# A nanobody against a bacterial virulence factor domain

The target is a bacterial virulence factor domain-containing protein, and the sequence here may be just one domain of it.

Target sequence: MLYDRASCNHLNSRDTDLMAEYQILSWHEIPAQIRVKDDEGRVQFELSPRFQEKIDEEAMKRGLAGSDEYLEGWKWGKKVQREGSAKEVAEALRQELEAAFEQ

The site spans helical residues (including Q52, D56, D68, Y70 and L71), strand residues (L25, A32, Q33, E46, W74 and W76) and a loop from A65 to S67. The binder is a nanobody of 125 residues that approaches it mainly through the CDR2 and CDR3 loops.

Starting binder: DVQLVESGGGSVQAGGSLRLSCAASGKTSSIKAVGWFRQAPGKEREGVAAGRVSGDFTYYADSVKGRFTVSLDNAENTVYLQMNSLKPEDTALYYCAAGESTYIATLVLDGDNYWGQGTQVTVSS

The predicted pose of the binder on its target:
Amino acid sequence: MLYDRASCNHLNSRDTDLMAEYQILSWHEIPAQIRVKDDEGRVQFELSPRFQEKIDEEAMKRGLAGSDEYLEGWKWGKKVQREGSAKEVAEALRQELEAAFEQ
Amino acid sequence: DVQLVESGGGSVQAGGSLRLSCAASGKTSSIKAVGWFRQAPGKEREGVAAGRVSGDFTYYADSVKGRFTVSLDNAENTVYLQMNSLKPEDTALYYCAAGESTYIATLVLDGDNYWGQGTQVTVSS
């Protein structure tokens, strides 16, 4: 619900019709990086350092740290379509994933 | 930009040791992870060892764990690979790589790294 077509202004009324495609790079269930693209460009970013710290801690608990088996846990997730520009979707995803970590 | 130059390759008999060096220059402050890759003739390039610049996480391929050690000299912007107990199957062109992500996996799994030109290691039986 981040968009309202009534809020489009007179400069470019088509901005709210953009679709972006994103994927999340995760180690098992723990997200780490996001990449988002639309017809005009791409955005890629890392989540805050606490996600890396959580992944490292879990890998060490499982005895996997620094091994080939550790690397096998890393996967790019399914491609997901989401309304918005790549930049708008990227910022929304960052906020959602960061908030989910704290709860 | 970042430039990486490898050195220290050569020929050695099985059981021997070599130490590779990788000197980094340019905008090295953006580099968060460094590593070593190798490519044997007719094979795909593979990750060998990698570490965060912070020194708190390292990766070794199972085939080299216990024999190879990656280390970093931040003051000299140089990455080392100490290779002990070398085997003929270690023969390859060795490349230094550097990335801007602290996630070691992106260095090993993604191809969007800074790369050196490579240094040859040949291990004879």

Numbering is sequential along each chain, with no antibody scheme. All structures and binding effects here are computed predictions, and none is an experimental finding. Each variant mutates the running best, initially the starting binder, and is compared with it.

## The aromatic surfaces at target W74 and Y70

Does A105V strengthen the binder's hold on the target? No, predicted binding gets weaker. In CDR3, the binder's A105 rests against target W74. Valine keeps that contact and reaches target L71 too, but binder Y59 stops packing against target D68. The extra bulk may shift the fit in this setting.

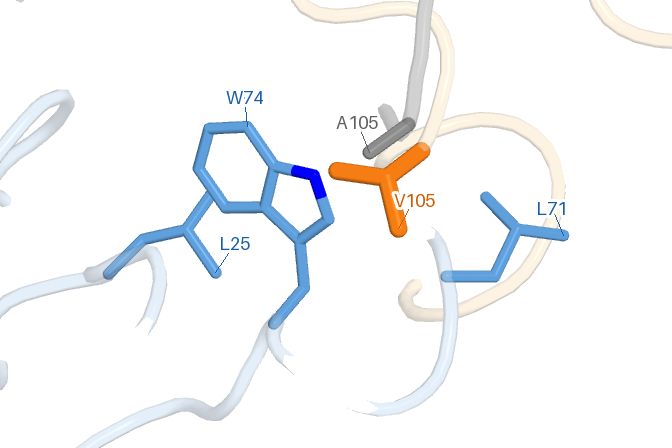
A105V beside target L25, L71 and W74, with the old side chain gray, the new one orange and target residues blue. Only one of the repeated predictions is pictured each time, with dashes for its possible hydrogen bonds; the text counts only contacts that most of the models share.

Does A105G make the binder stick better? No, it makes predicted binding far worse. Glycine only grazes target W74, and the backbone hydrogen bond between binder Y60 and target G66 disappears. New contacts from binder Y103 to target I55, and from binder L109 to target K75 and W76, do not compensate. Removing the methyl probably both uncovers the tryptophan and loosens the loop.

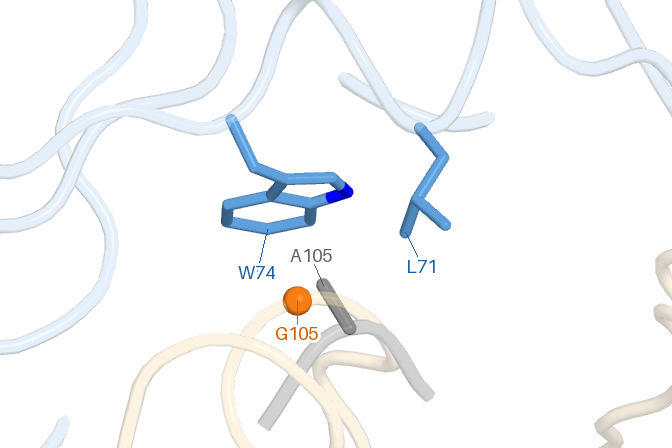
A105G with target L71 and W74.

Which binds more tightly, the Y103F variant or the running best? The running best, by a large predicted margin. The binder's Y103, in CDR3, lies against target A32, E46, Q52 and W74 and hydrogen-bonds to the Q52 backbone. With phenylalanine, the binder cannot be placed reliably. Since only the hydroxyl is removed, that hydrogen bond is probably important.

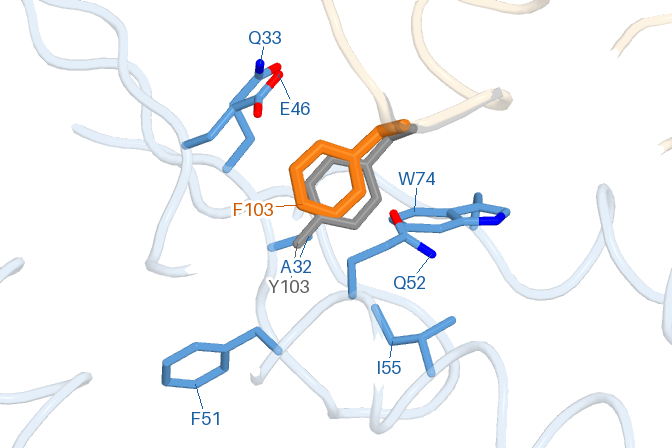
Y103F among target A32, E46, Q52 and W74.

Is binding worse or better with F57L and T106E together? It is predicted to be far worse. Binder F57, in CDR2, covers target D56, A65, G66 and Y70, while T106, in CDR3, just brushes target L25 and Q33. The variant has no dependable binding arrangement. Losing a broad ring or adding a charge could each be costly, and the two cannot be separated here.

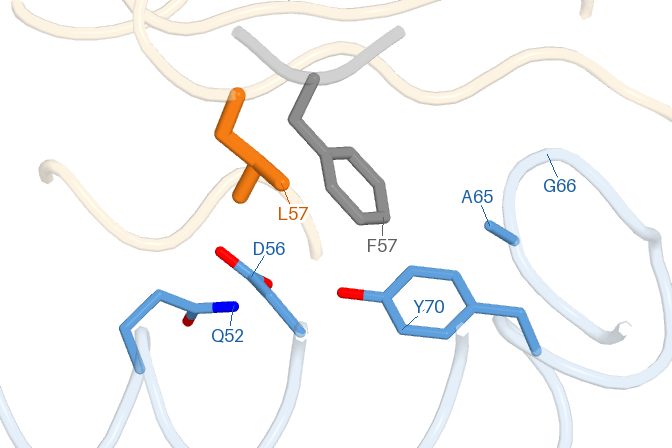
F57L near target D56, A65, G66 and Y70.

## CDR3 beside target Q33, E46 and Q52

Does the T102S variant represent an improvement? Yes, predicted binding improves. The binder's threonine hydrogen-bonds to target Q52, and serine does the same, so the contacts do not explain the gain. Dropping the methyl may let the loop settle more easily while keeping the hydroxyl. T102S joins the running best.

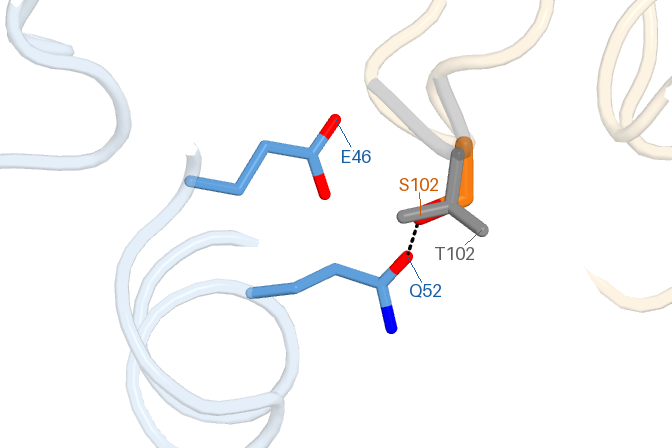
T102S with target E46 and Q52.

Does S101A strengthen binding? No, modelled binding weakens. Binder S101 hydrogen-bonds to target Q33 and E46, which alanine hardly reaches. Neighboring S102 switches its hydrogen bonding from target Q52 to E46, and binder K65 gains a bond to the target's G66 backbone. This rearrangement apparently cannot replace a hydroxyl well placed beside an acidic side chain.

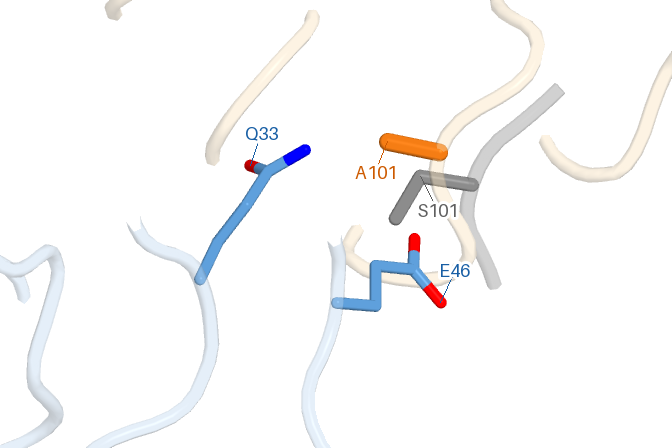
S101A facing target Q33 and E46.

Would Y103S help the binder stick? No, predicted binding becomes far worse, and the complex is too uncertain to read. Serine has a hydroxyl, but is probably too short to carry it to the target's Q52 backbone. It also lacks the ring that lies against target A32, E46 and W74.

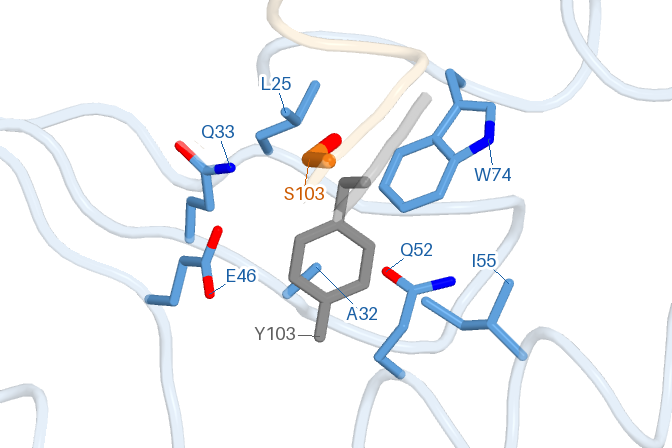
Y103S among target A32, E46, Q52 and W74.

Between the T106N variant and the running best, which holds the target more tightly? The T106N variant is predicted to. Threonine only skims target L25 and Q33, whereas asparagine hydrogen-bonds to Q33, a natural pairing of amides. The backbone of binder Y103 gains a bond to target Q52, and binder V108 packs against target L71. Binder S101 gives up its bond to Q33, and binder L109 leaves target W74. Asparagine seems to take over Q33 and seat the loop better, and T106N is carried forward.

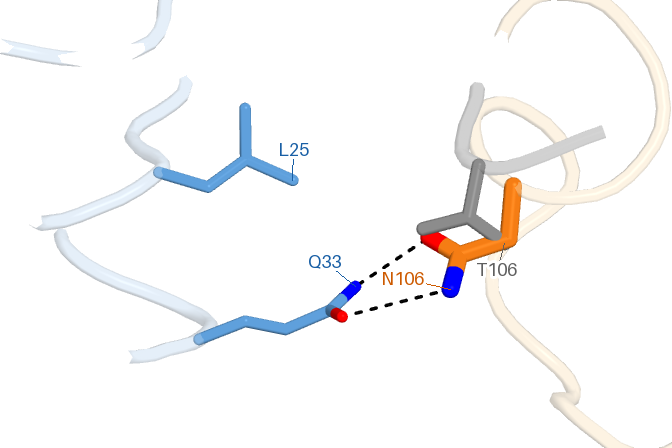
T106N beside target L25 and Q33.

Is binding worse or better with N106H? Far worse, by prediction. Histidine still hydrogen-bonds to target Q33 and adds contact with L25. However, binder Y103 loses its backbone bond to target Q52, binder Y59 stops packing against target D68, and the binder's D56 comes close to the target's like-charged D56. The larger ring may keep the local bond at the expense of the wider fit.

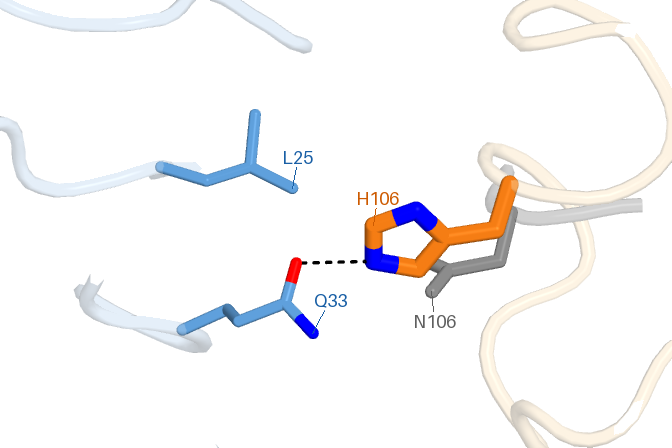
N106H beside target L25 and Q33.

Is the N106L variant an improvement? No, it is a large predicted regression. Leucine leans against target L25 and Q33, but its side chain cannot hydrogen-bond, and the bond from binder Y103's backbone to target Q52 is lost again. As leucine is close to asparagine in shape, polarity probably matters here as well as size.

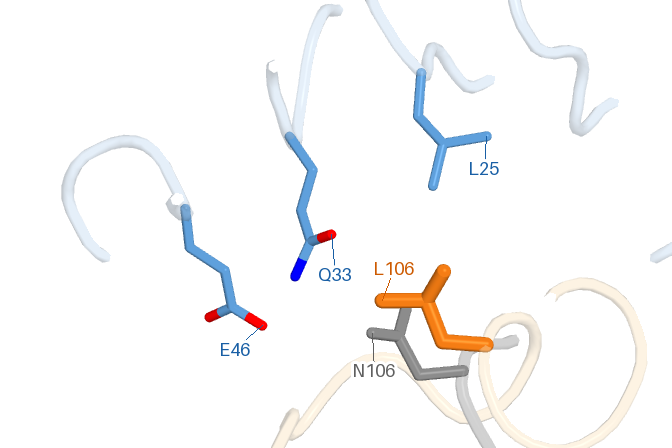
N106L near target L25, Q33 and E46.

Does Y103D tighten the binder's grip? No, predicted binding gets much weaker. In the running best, the binder's tyrosine touches target A32, Q33, E46, Q52 and W74, and bonds to Q52 through both its backbone and its hydroxyl. Aspartate yields no trustworthy complex. It removes the ring and would put a negative charge near target E46, both likely to be unfavorable.

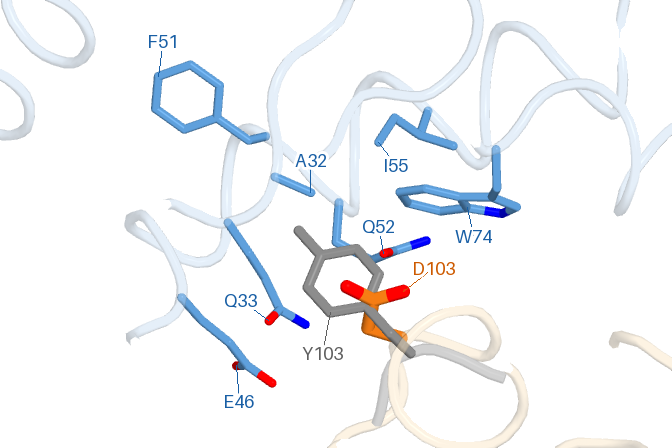
Y103D among target A32, Q33, E46, Q52 and W74.

Does Y103M make the binder stick better? No, modelled binding is far worse. Methionine does fill the space, touching target L25, A32, Q33, E46 and W74. But the tyrosine's hydrogen bonds to target Q52 vanish, as do those from binder R52 and S102, and a new bond from binder K65 to the target's G66 backbone does not make up for them. Nonpolar bulk alone seems insufficient to hold the network around Q52.

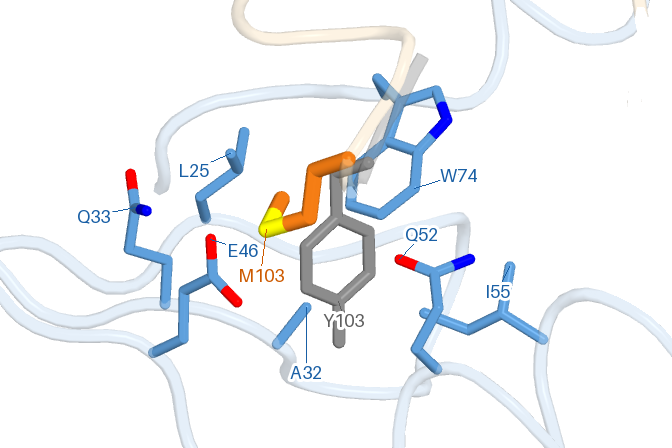
Y103M among target L25, A32, Q33, E46, Q52 and W74.

## CDR2 beside target Q52 and D56

Which binds more tightly, the R52V variant or the running best? The running best, and the predicted gap is large. The binder's R52 lies along target Q52, hydrogen-bonds to it and forms a salt bridge with target D56. Valine has neither the reach nor the positive charge for this, and the binder's position becomes uncertain.

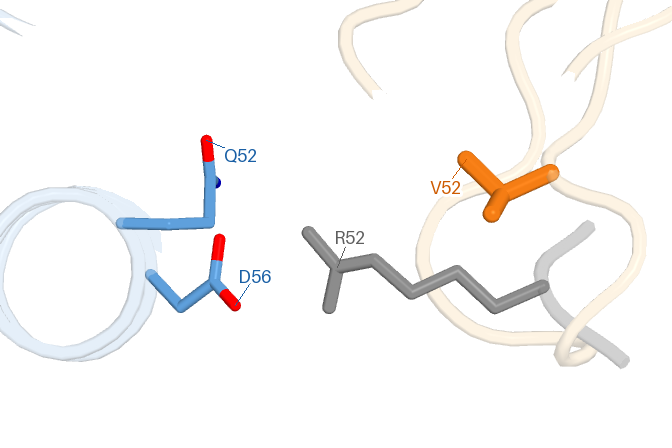
R52V facing target Q52 and D56.

Is binding worse or better with R52S? It is predicted to be far worse, again with no reliable placement. Serine is polar, but short and neutral, so it cannot reproduce arginine's salt bridge to target D56. Together with the valine result, this suggests that the position needs length, positive charge or both.

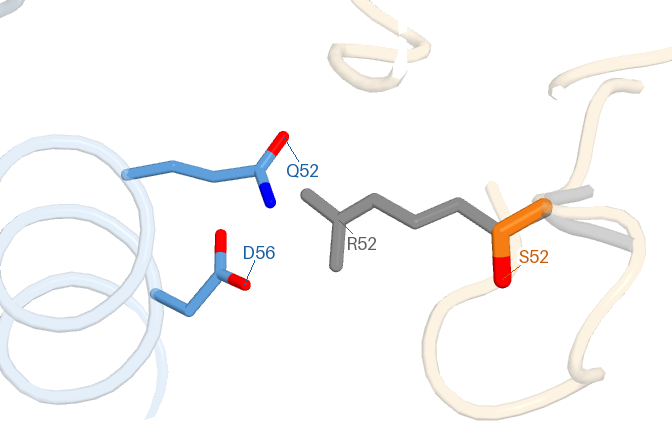
R52S laid onto the earlier design's pose, with target Q52 and D56.

## CDR3 from target E46 across to L71

Does the variant combining S101N and N106T represent an improvement? No, the prediction is a large regression. Binder position 101 trades its hydrogen bond to target E46 for simple contact, and threonine at 106 gives up the bond to target Q33. Binder Y103's backbone bond to target Q52 and binder Y59's packing against target D68 also go. Reversing T106N probably accounts for some of the loss, but the share due to S101N is unknown.

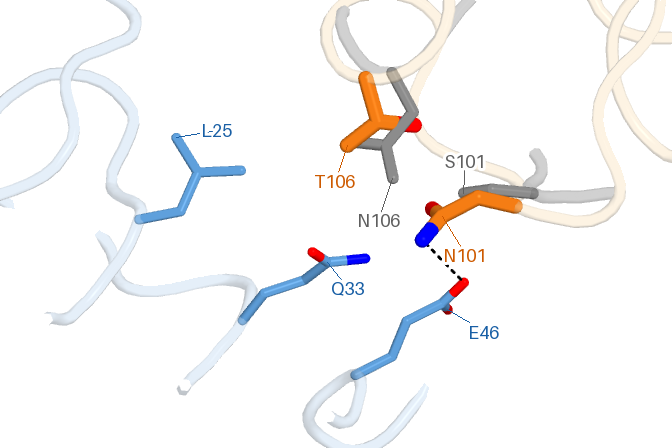
S101N and N106T with target L25, Q33 and E46.

Does V108M strengthen the hold on the target? No, predicted binding stays roughly where it was. The binder's valine sits against target L71, and methionine does likewise without finding a new partner. This nonpolar spot appears to tolerate a longer side chain, and the running best keeps its valine.

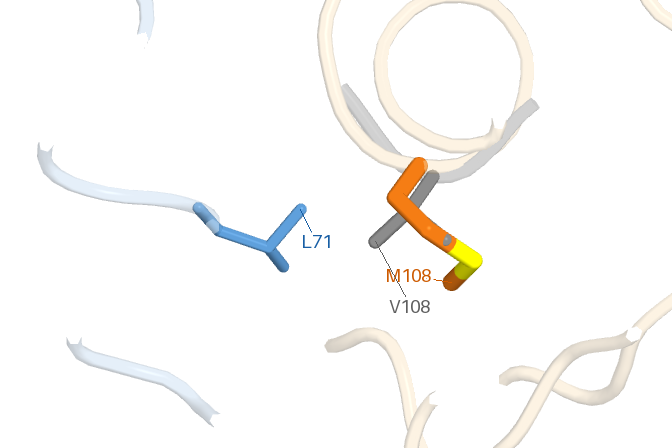
V108M against target L71.

Do A105V and V108F together make the binder stick better? Yes, they improve predicted binding. The partners are unchanged, with binder position 105 against target W74 and 108 against target L71, though larger nonpolar side chains may cover them more fully. A105V alone was unfavorable in the starting binder, and V108F is never tried alone, so neither can take the credit. Both are carried forward.

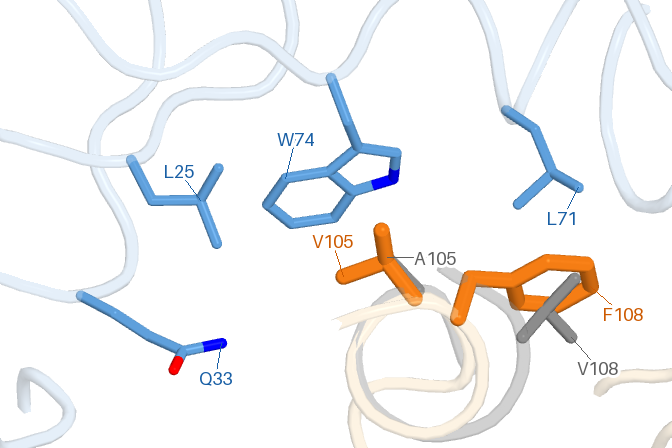
A105V and V108F with target L25, Q33, L71 and W74.

## CDR2 along the target's A65 to L71 stretch

Which binds more tightly, the F57I variant or the running best? The running best is predicted to. The binder's phenylalanine spans target D56, A65, G66 and Y70, while isoleucine touches only D56. Binder K65 gains a hydrogen bond to the target's G66 backbone, but that does not close the gap. A flat ring probably covers this surface better than a branched chain.

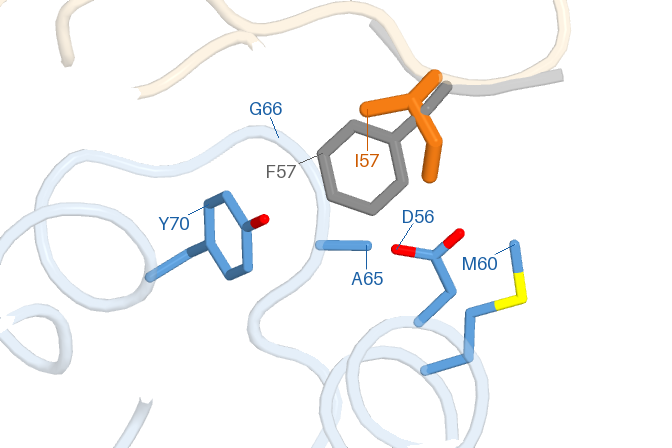
F57I near target D56, A65, G66 and Y70.

Is binding worse or better with Y59N and V105F together? Far worse in the prediction, with no credible arrangement of the complex. Binder Y59 lies across target G66, S67, D68 and L71 and hydrogen-bonds to D68, while V105 rests on target W74. Asparagine may be too small for the first role, or phenylalanine too bulky for the second, and the pair cannot tell us which.

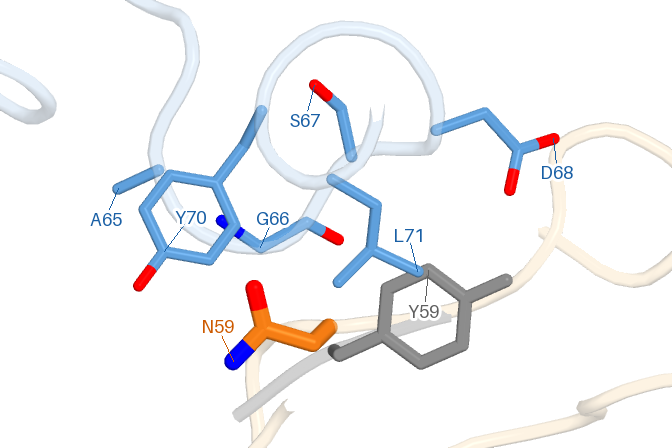
Y59N laid onto the earlier design's pose, with target G66, S67, D68 and L71.

## What this target wants from a binder

The best design overall carries T102S, A105V, T106N and V108F. It is predicted to bind far better than the starting binder, with a confidently modelled interface.

Final binder: DVQLVESGGGSVQAGGSLRLSCAASGKTSSIKAVGWFRQAPGKEREGVAAGRVSGDFTYYADSVKGRFTVSLDNAENTVYLQMNSLKPEDTALYYCAAGESSYIVNLFLDGDNYWGQGTQVTVSS

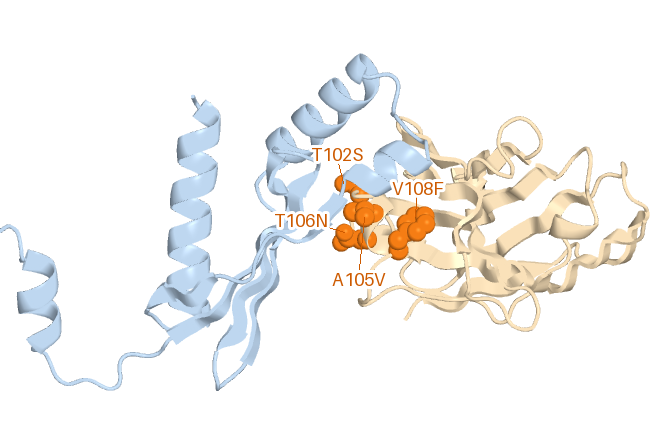
The whole final complex, with the target pale blue, the binder pale orange and the side chains that differ from the start as orange spheres.

The predictions favor an interface anchored by binder Y103 and R52. Position 103 seems to need both tyrosine's ring, against target A32, E46 and W74, and its hydroxyl, bonded to the Q52 backbone. Position 52 favors a long, positive arginine that reaches target D56.

Around these anchors, the predictions favor compact polar side chains on the binder: serine at 101 for target E46, serine at 102 for Q52 and asparagine at 106 for Q33. Farther along CDR3 they favor nonpolar cover for target W74 and L71, supplied by V105 and F108 as a pair.

In CDR2, the predictions prefer phenylalanine at 57, over target A65, G66 and Y70. Binder Y59 and the framework residues Y60 and D62 hold the target's G66 to D68 stretch in the model, although none is tested alone.

The changes to avoid, by these predictions, are replacing Y103, shortening and neutralizing R52, removing the hydroxyl at 101, trading the ring at 57 for a branched chain, and placing glycine at 105 or histidine or leucine at 106. An added local contact is no help when the hydrogen bonds around target Q52 are lost in exchange.